Biochemist: The target is a bacterial MIP18 family-like domain-containing protein, and the binder is a nanobody, numbered sequentially along its chain.

Target: METCLREEHCLEVLKTCYDPELPVNIVDLGLIYACRLTKRPEGGHEVLVQMTLTAPGCPMSDQLKREVEEKLMDLSGVHRARVELVFDPPWDTSRMTEAARLQLGLM

Starting nanobody: QVQLVESGGGLVQVGGSLRLSCVVSGSVPHVVLMGWYRQAPGKRREMVADIYSDGHTDYAGSVKGRFTISRDNAKKTSYLQMNNVKPEDTGVYYCRLLSPRVYWGQGTQVTVSS

The predicted pose of the binder on its target:
Amino acid sequence: METCLREEHCLEVLKTCYDPELPVNIVDLGLIYACRLTKRPEGGHEVLVQMTLTAPGCPMSDQLKREVEEKLMDLSGVHRARVELVFDPPWDTSRMTEAARLQLGLM
Amino acid sequence: QVQLVESGGGLVQVGGSLRLSCVVSGSVPHVVLMGWYRQAPGKRREMVADIYSDGHTDYAGSVKGRFTISRDNAKKTSYLQMNNVKPEDTGVYYCRLLSPRVYWGQGTQVTVSS
Repeated sequence: METCLREEHCLEVLKTCYDPELPVNIVDLGLIYACRLTKRPEGGHEVLVQMTLTAPGCPMSDQLKREVEEKLMDLSGVHRARVELVFDPPWDTSRMTEAARLQLGLM
Repeated sequence: QVQLVESGGGLVQVGGSLRLSCVVSGSVPHVVLMGWYRQAPGKRREMVADIYSDGHTDYAGSVKGRFTISRDNAKKTSYLQMNNVKPEDTGVYYCRLLSPRVYWGQGTQVTVSS
């Protein structure tokens, strides 16, 4: 299947995923460190998301990973989606968008 | 409740044209893409066309150059213009919405006759 899938389309999907404890999506929280698309010779794309957590060791981390992977698979051009949890560099609130900090009352 | 309602299906002669419409009712905050899939008897449902929120489009190879997907955001409607139809285009056509969940319409039958 030929497709014009772009990273921006994947990021739109990721904005629908929320932190388990904060009412802010994972993109605006600054949890997404990388989103990479690789075209497959057989057709479609593999998507690799490198993301972090607001708190390492969160028991909901596997549920969030599955949600991200499943939602990315809803994009027609995605054959496989994989999330890698990374913790270096550590996350902190400076990675949030200004809108997210305002929403959470941090400004 | 979000509902997708297809219309415009029916009988069309080989080489003819048909326009399908899909109207989204209900509140959908984050439309990522709208698309059309089809299913012929005894076959799995296959992608026909997608249109992304930024206007980029994708087509199955079998319909590229003959079919055109478009959208009207004000009417929350997607359209599939089917030109130069062939017998292999026969099937049930389903509207698909990703926003943020996947929603499907009920399907509309398209039958291509000679």

Structural biologist: All structures and effects on binding here are computed predictions, not measurements.

Biochemist: What do H30R and V102P do in the first trial?

Structural biologist: The binder's His30, in CDR1, rests on target Thr16, and its Val102, in CDR3, on target Asp74. Predicted affinity decreases, so the starting design remains the reference. Both new residues keep the same partners, leaving the drop unexplained.

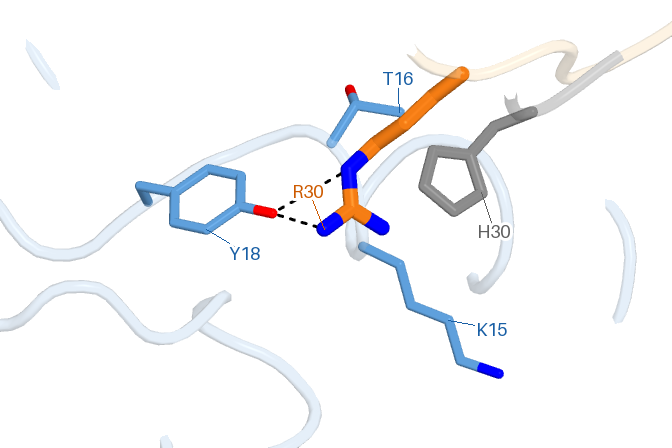
H30R near target Lys15, Thr16 and Tyr18, with the old side chain gray, the new one orange and target residues blue. Throughout, dashed lines are the polar contacts of just the one model drawn; a bond that most other predictions lack is treated as absent in the text.

Biochemist: And Y52W with D54H, in CDR2?

Structural biologist: Tyr52 lies against target Cys4, Leu5 and His9, and Asp54 hydrogen-bonds to that histidine. Predicted binding is much weaker, with no reliable placement of the nanobody. Tryptophan may fit poorly, or His54 may not reproduce the bond.

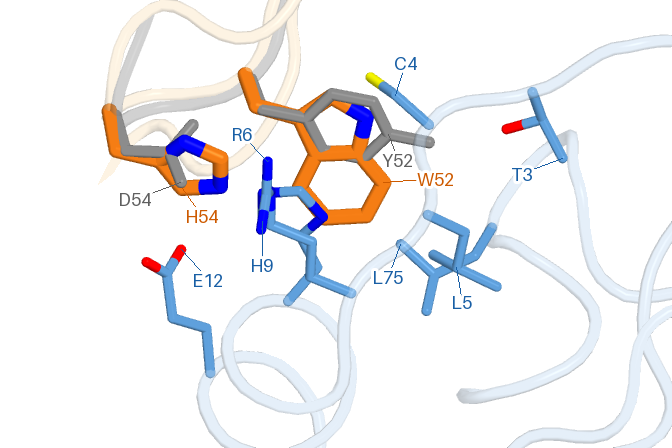
Y52W and D54H overlaid on the reference pose, near target Cys4, Leu5 and His9.

Biochemist: What about Y52L and R96P?

Structural biologist: Alongside Tyr52, this changes CDR3's Arg96, which hydrogen-bonds to target Ser76 and the Asp74 backbone. The variant is far less likely to bind, by the model, and its pose is uncertain. Leucine lacks the flat ring, while proline cannot donate those bonds and may distort the loop.

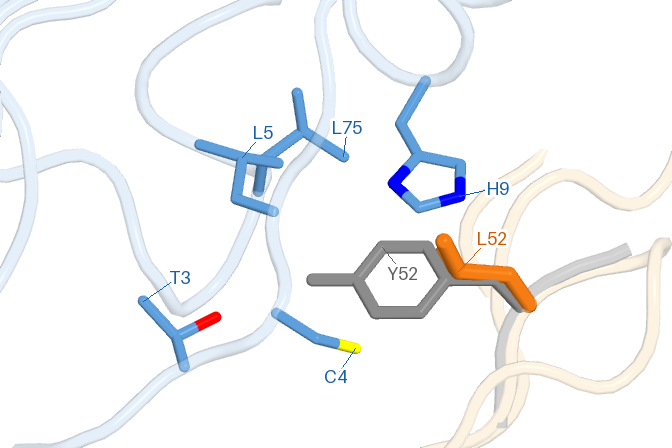
Y52L overlaid on the reference pose, near target Cys4, Leu5 and His9.

Biochemist: How do H56F and P100D fare?

Structural biologist: His56, in CDR2, touches target Cys4 and hydrogen-bonds to Arg6; Pro100, in CDR3, leans on target Thr16. Predicted affinity increases greatly, and both substitutions enter the reference. Phe56 lies against target Arg6 and His9, and Asp100 makes a backbone hydrogen bond to target Lys71. The binder's His30 also reaches target Lys15 and bonds to Glu12, which loses its bond to binder Ser53. Removing proline may let CDR3 settle better, though neither substitution is tested alone.

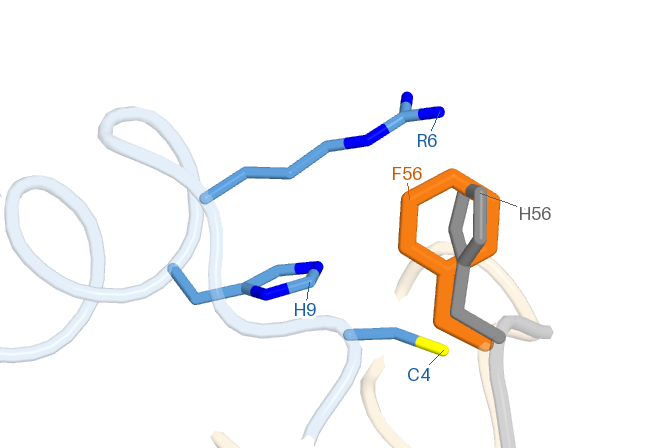
H56F beside target Cys4, Arg6 and His9.

Biochemist: Next, H30D, L98E and S99N?

Structural biologist: His30 contacts target Glu12, Lys15 and Thr16. In CDR3, Leu98 packs against target Asp74 and Ser99 grazes Thr16. Predicted binding is far weaker, and no dependable pose emerges. Repulsion is plausible, since the new acids would face target Glu12 and Asp74.

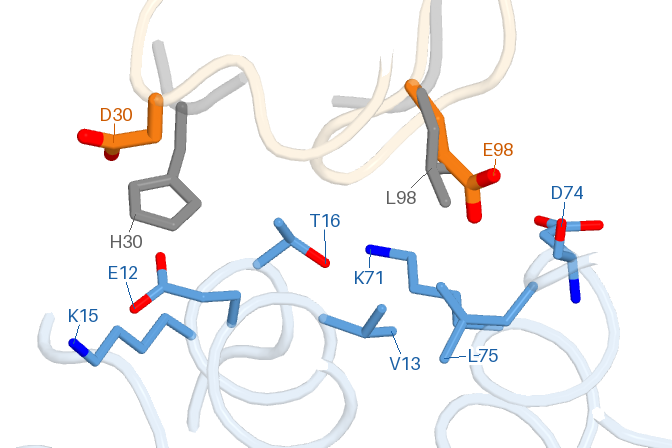
L98E and H30D overlaid on the reference pose, near target Glu12, Lys15 and Asp74.

Biochemist: What happens with D50T, L98F and D100V?

Structural biologist: CDR2's Asp50 hydrogen-bonds to target Ser76, while Leu98 and Asp100 meet target Asp74 and Lys71. Predicted affinity decreases sharply. Thr50 has no stable partner, Phe98 shifts to target Val13 and Lys71, and Val100 keeps the backbone bond while touching Thr16. The binder's Tyr37 and Arg96 lose their bonds to target Ser76 and Asp74. Loosening that stretch probably outweighs gains elsewhere, including a salt bridge from binder Asp54 to target Arg6.

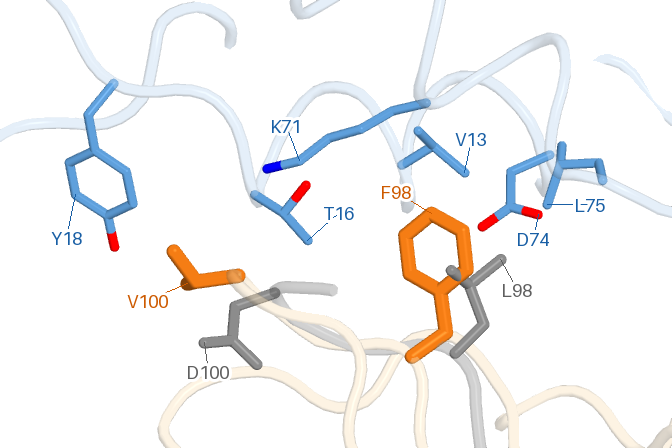
L98F and D100V near target Val13, Thr16, Lys71 and Asp74.

Biochemist: And V32T with Y52K?

Structural biologist: Val32, in CDR1, sits against Glu12 and Val13 of a target helix; Tyr52 now touches target His9 and Leu75. By the model, this variant is much less likely to bind, and it has no settled position. Both substitutions put polar groups where nonpolar packing seems to matter.

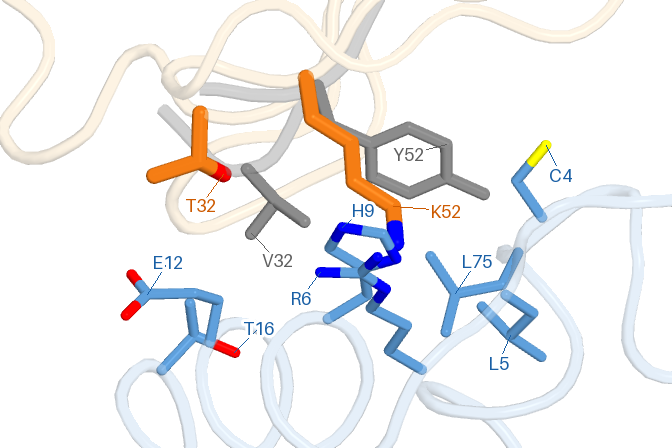
V32T and Y52K overlaid on the reference pose, near target His9, Glu12 and Leu75.

Biochemist: What of D50N and L98K?

Structural biologist: The original residues meet target Ser76 and Asp74, respectively. Predicted binding is much weaker, with the pose unresolved. Lysine might seem to suit Asp74, but it sacrifices leucine's branched, nonpolar surface, and asparagine may be a poorer acceptor for the serine.

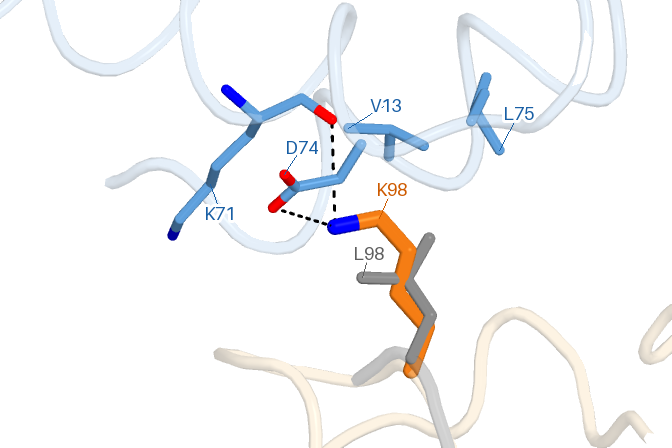
L98K near target Val13, Lys71, Asp74 and Leu75.

Biochemist: How about V32A, D58N and L98F?

Structural biologist: Val32 and Leu98 pack as before, and CDR2's Asp58 touches target Thr3 and hydrogen-bonds to the Cys4 backbone. There is a large decrease in predicted affinity, and no trustworthy complex. Alanine may leave a gap against the helix, while phenylalanine may crowd its site.

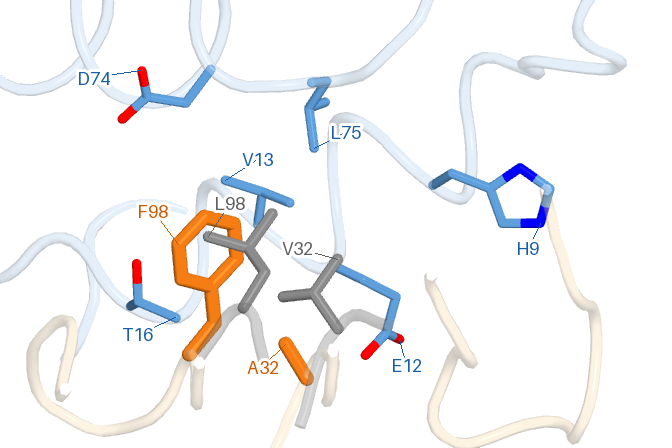
V32A and L98F near target Glu12, Val13, Asp74 and Leu75.

Biochemist: Take F56W, D58L and S99Q.

Structural biologist: Phe56 rests on target Arg6 and His9, Asp58 holds the Cys4 backbone, and Ser99 skims Thr16. Predicted binding comes out far weaker. Trp56 covers target Cys4, Leu5 and His9, Leu58 moves to Ser76, and Gln99 still only brushes Thr16. Leucine's side chain cannot hydrogen-bond, and the binder's His30 slips off target Lys15 and Thr16; both could contribute.

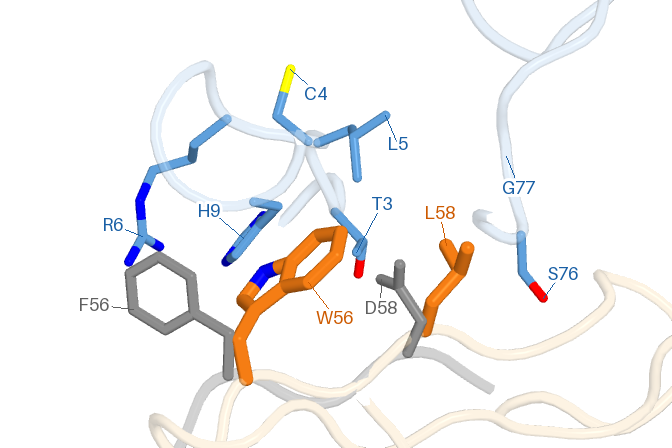
F56W and D58L near target Cys4, Leu5, His9 and Ser76.

Biochemist: And V32F with L98G?

Structural biologist: Val32 meets target Glu12 and Val13, and Leu98 meets Asp74. The variant is much less likely to bind, by the model, which cannot place it confidently. The ring may be too bulky against the helix, and glycine offers no side chain to pack.

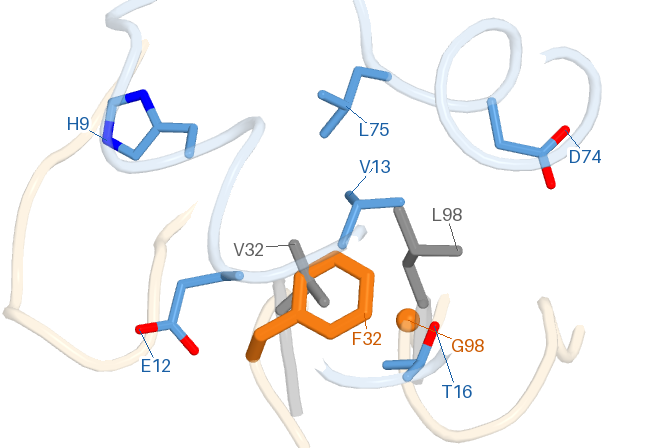
V32F and L98G near target Glu12, Val13 and Asp74.

Biochemist: What comes of H30D and Y52Q?

Structural biologist: His30 hydrogen-bonds to target Glu12, and Tyr52 lies against His9 and Leu75. Predicted affinity decreases steeply, leaving the pose in doubt. Asp30 may repel the glutamate, and glutamine lacks tyrosine's broad packing face.

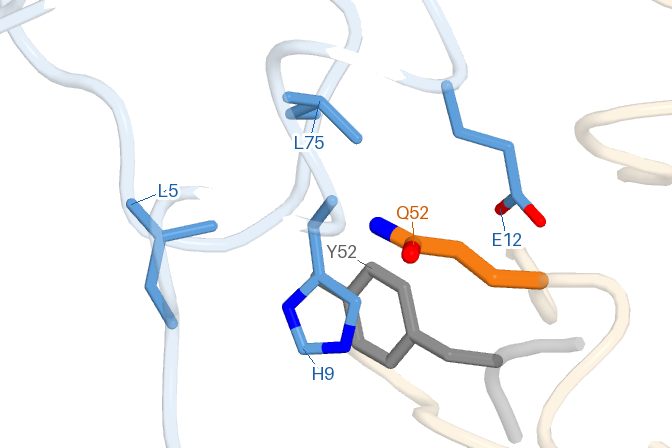
Y52Q near target Leu5, His9, Glu12 and Leu75.

Biochemist: What about H30R, D54S and D100N?

Structural biologist: The old residues hydrogen-bond to target Glu12, His9 and Lys71, respectively. Predicted binding is weaker. Asn100 preserves the backbone bond, but Arg30 touches only target Lys15 and Thr16, and Ser54 finds no lasting contact. The lost bonds to Glu12 and His9 are likely costs.

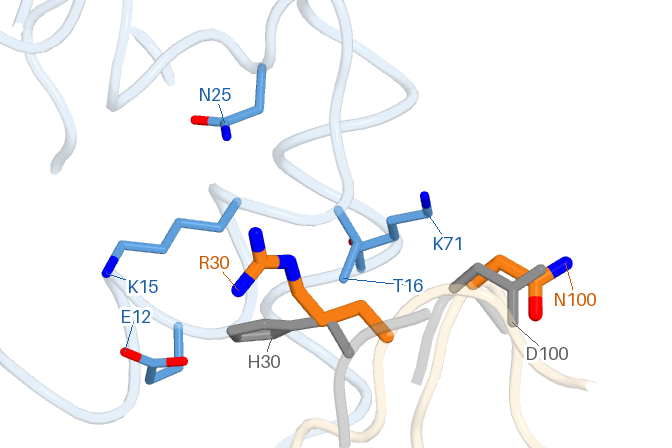
H30R and D100N near target Glu12, Lys15, Thr16 and Lys71.

Biochemist: And H30R, Y59D and V102P?

Structural biologist: His30 bonds to target Glu12, CDR2's Tyr59 has no regular partner, and Val102 touches target Asp74. This variant is more likely to bind, by the model, and becomes the reference. Arg30 forms a salt bridge with target Glu12, despite the positive Lys15 nearby. Asp59 grazes target Glu2, Pro102 stays on Asp74, and binder Asp54 comes near the like-charged target Glu8. The salt bridge, absent from earlier Arg30 variants, may help. H30R and V102P fared worse in the first trial, so Asp59 or the intervening substitutions seem to matter.

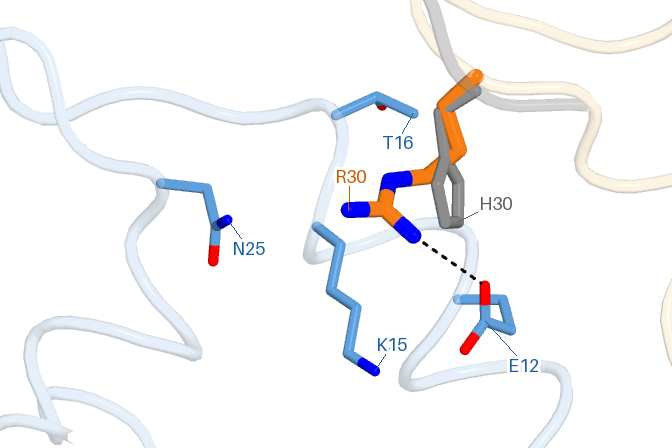
H30R near target Glu12, Lys15, Thr16 and Asn25.

Biochemist: How do L98P, S99T and P102V fare?

Structural biologist: Leu98 and Pro102 both lean on target Asp74, while Ser99 hardly reaches Thr16. Predicted affinity decreases greatly, with no convincing pose. Earlier references tolerate Val102, so suspicion falls more on Pro98, which could bend CDR3 and remove leucine's packing.

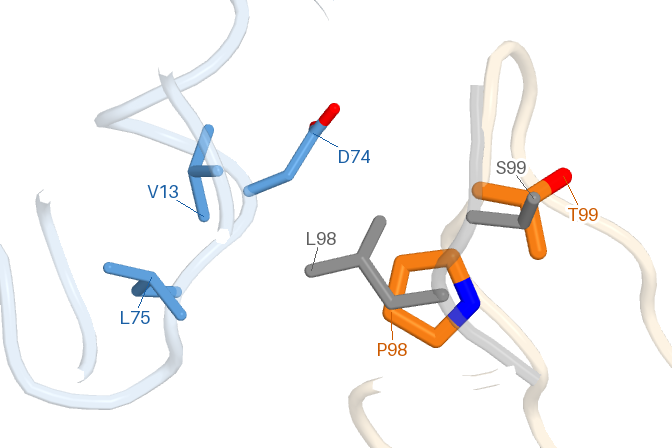
L98P and S99T overlaid on the reference pose, near target Val13, Asp74 and Leu75.

Biochemist: What do D58E, S99E and D100Y do?

Structural biologist: Asp58 bonds to the target's Cys4 backbone, Ser99 brushes Thr16, and Asp100 bonds to Lys71. Predicted binding is far weaker, and the placement is unreliable. Every replacement is larger, so Glu58 may overshoot its partner or CDR3 may become crowded.

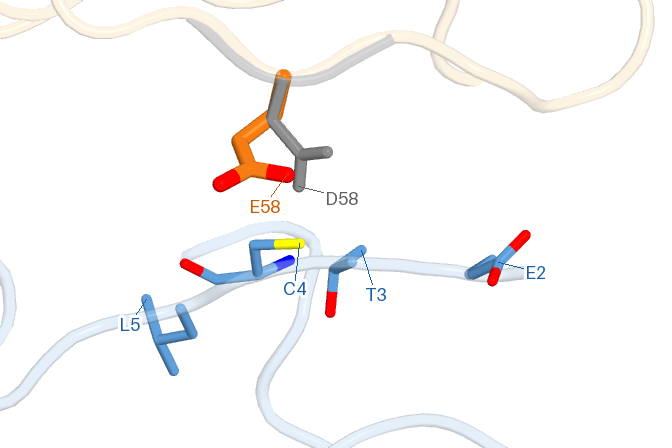
D58E overlaid on the reference pose, near target Glu2, Thr3, Cys4 and Leu5.

Biochemist: And S53R, D58S and R96H?

Structural biologist: CDR2's Ser53 lightly touches target Glu12, while Asp58 and Arg96 bond to the target backbone at Cys4 and Asp74. By the model, the variant is far less likely to bind, and its orientation is unclear. Ser58 and His96 may fall short of those backbone groups, and Arg53 may not fit.

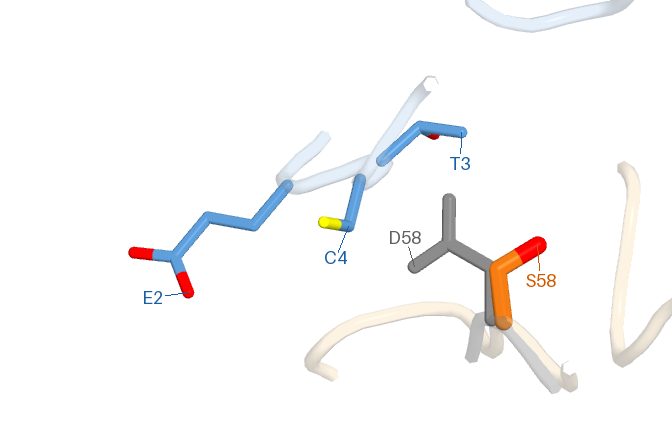
D58S near target Glu2, Thr3 and Cys4.

Biochemist: What about L33G, F56H and D58N?

Structural biologist: CDR1's Leu33 grazes target Leu75, Phe56 covers Cys4, Arg6 and His9, and Asp58 meets Thr3 and Cys4. Predicted affinity increases, and all three carry into the reference. Gly33 makes no steady contact, while His56 and Asn58 keep their predecessors' partners. The binder's Tyr52 adds packing on target Cys4 and Leu5, and Asp54 is no longer close to Glu8, although framework Tyr37 and Met47 leave target Ser76. Trimming Leu33 may let CDR2 seat better, but the credit cannot be divided.

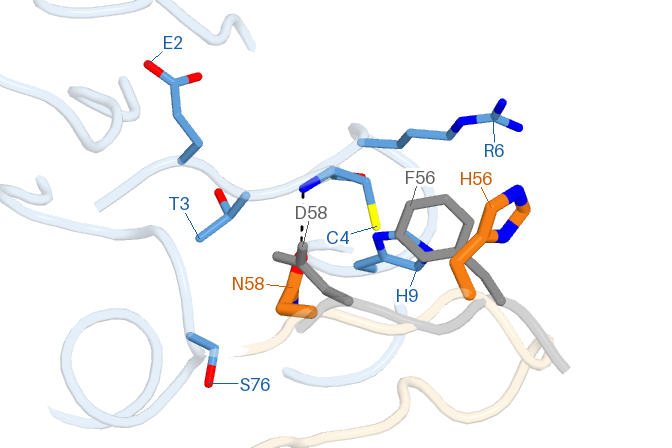
F56H and D58N near target Thr3, Cys4, Arg6 and His9.

Biochemist: And R30P, D50T and S53I?

Structural biologist: Arg30 pairs with target Glu12, Asp50 bonds to Ser76, and Ser53 skims Glu12. Predicted binding is much weaker, without a credible pose. Proline cannot make the salt bridge, and Thr50 may again miss the serine.

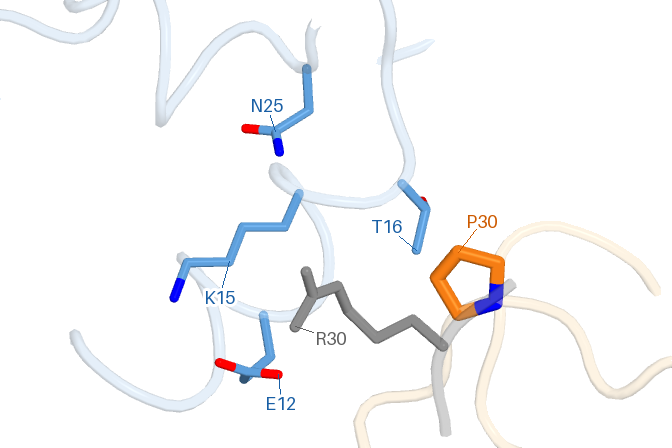
R30P overlaid on the reference pose, near target Glu12, Lys15 and Thr16.

Biochemist: Which design is best overall?

Structural biologist: The reference carrying H30R, L33G, D58N, Y59D, P100D and V102P, with position 56 back to histidine. Its interface is confidently modelled, and predicted binding is far stronger than at the start.

Final nanobody: QVQLVESGGGLVQVGGSLRLSCVVSGSVPRVVGMGWYRQAPGKRREMVADIYSDGHTNDAGSVKGRFTISRDNAKKTSYLQMNNVKPEDTGVYYCRLLSDRPYWGQGTQVTVSS

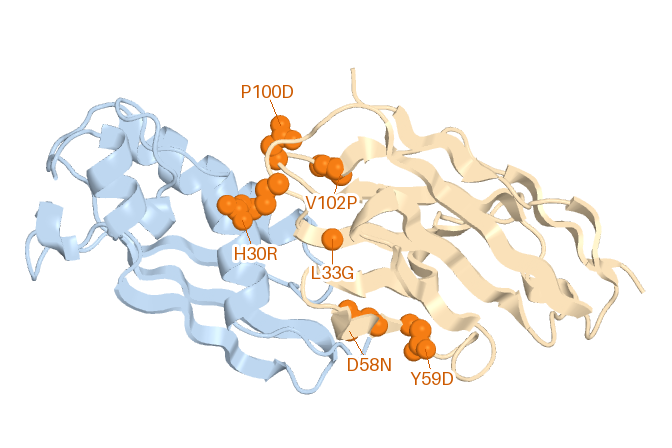
The final complex, with the target pale blue, the binder pale orange and side chains that differ from the start as orange spheres.

Biochemist: So what does this target want from a binder?

Structural biologist: The predictions favor a packing core of binder Val32 against target Glu12 and Val13, Tyr52 across Cys4, Leu5, His9 and Leu75, and Leu98 against Asp74 and Leu75. Every variant replacing one of these fares far worse, though always alongside other substitutions.

Around that core, they favor well-placed polar groups on the binder: Asp50 for target Ser76, Asp54 for His9, Arg96 for the Asp74 backbone, and aspartate or asparagine at 58 for the Cys4 backbone. Binder position 56 accepts histidine or phenylalanine, 100 does best as aspartate with a backbone bond to target Lys71, and 30 suits histidine, or arginine when it reaches target Glu12.

They argue against acids facing target Glu12 or Asp74, proline at binder positions 30, 96 or 98, and changes to the size or polarity of the core.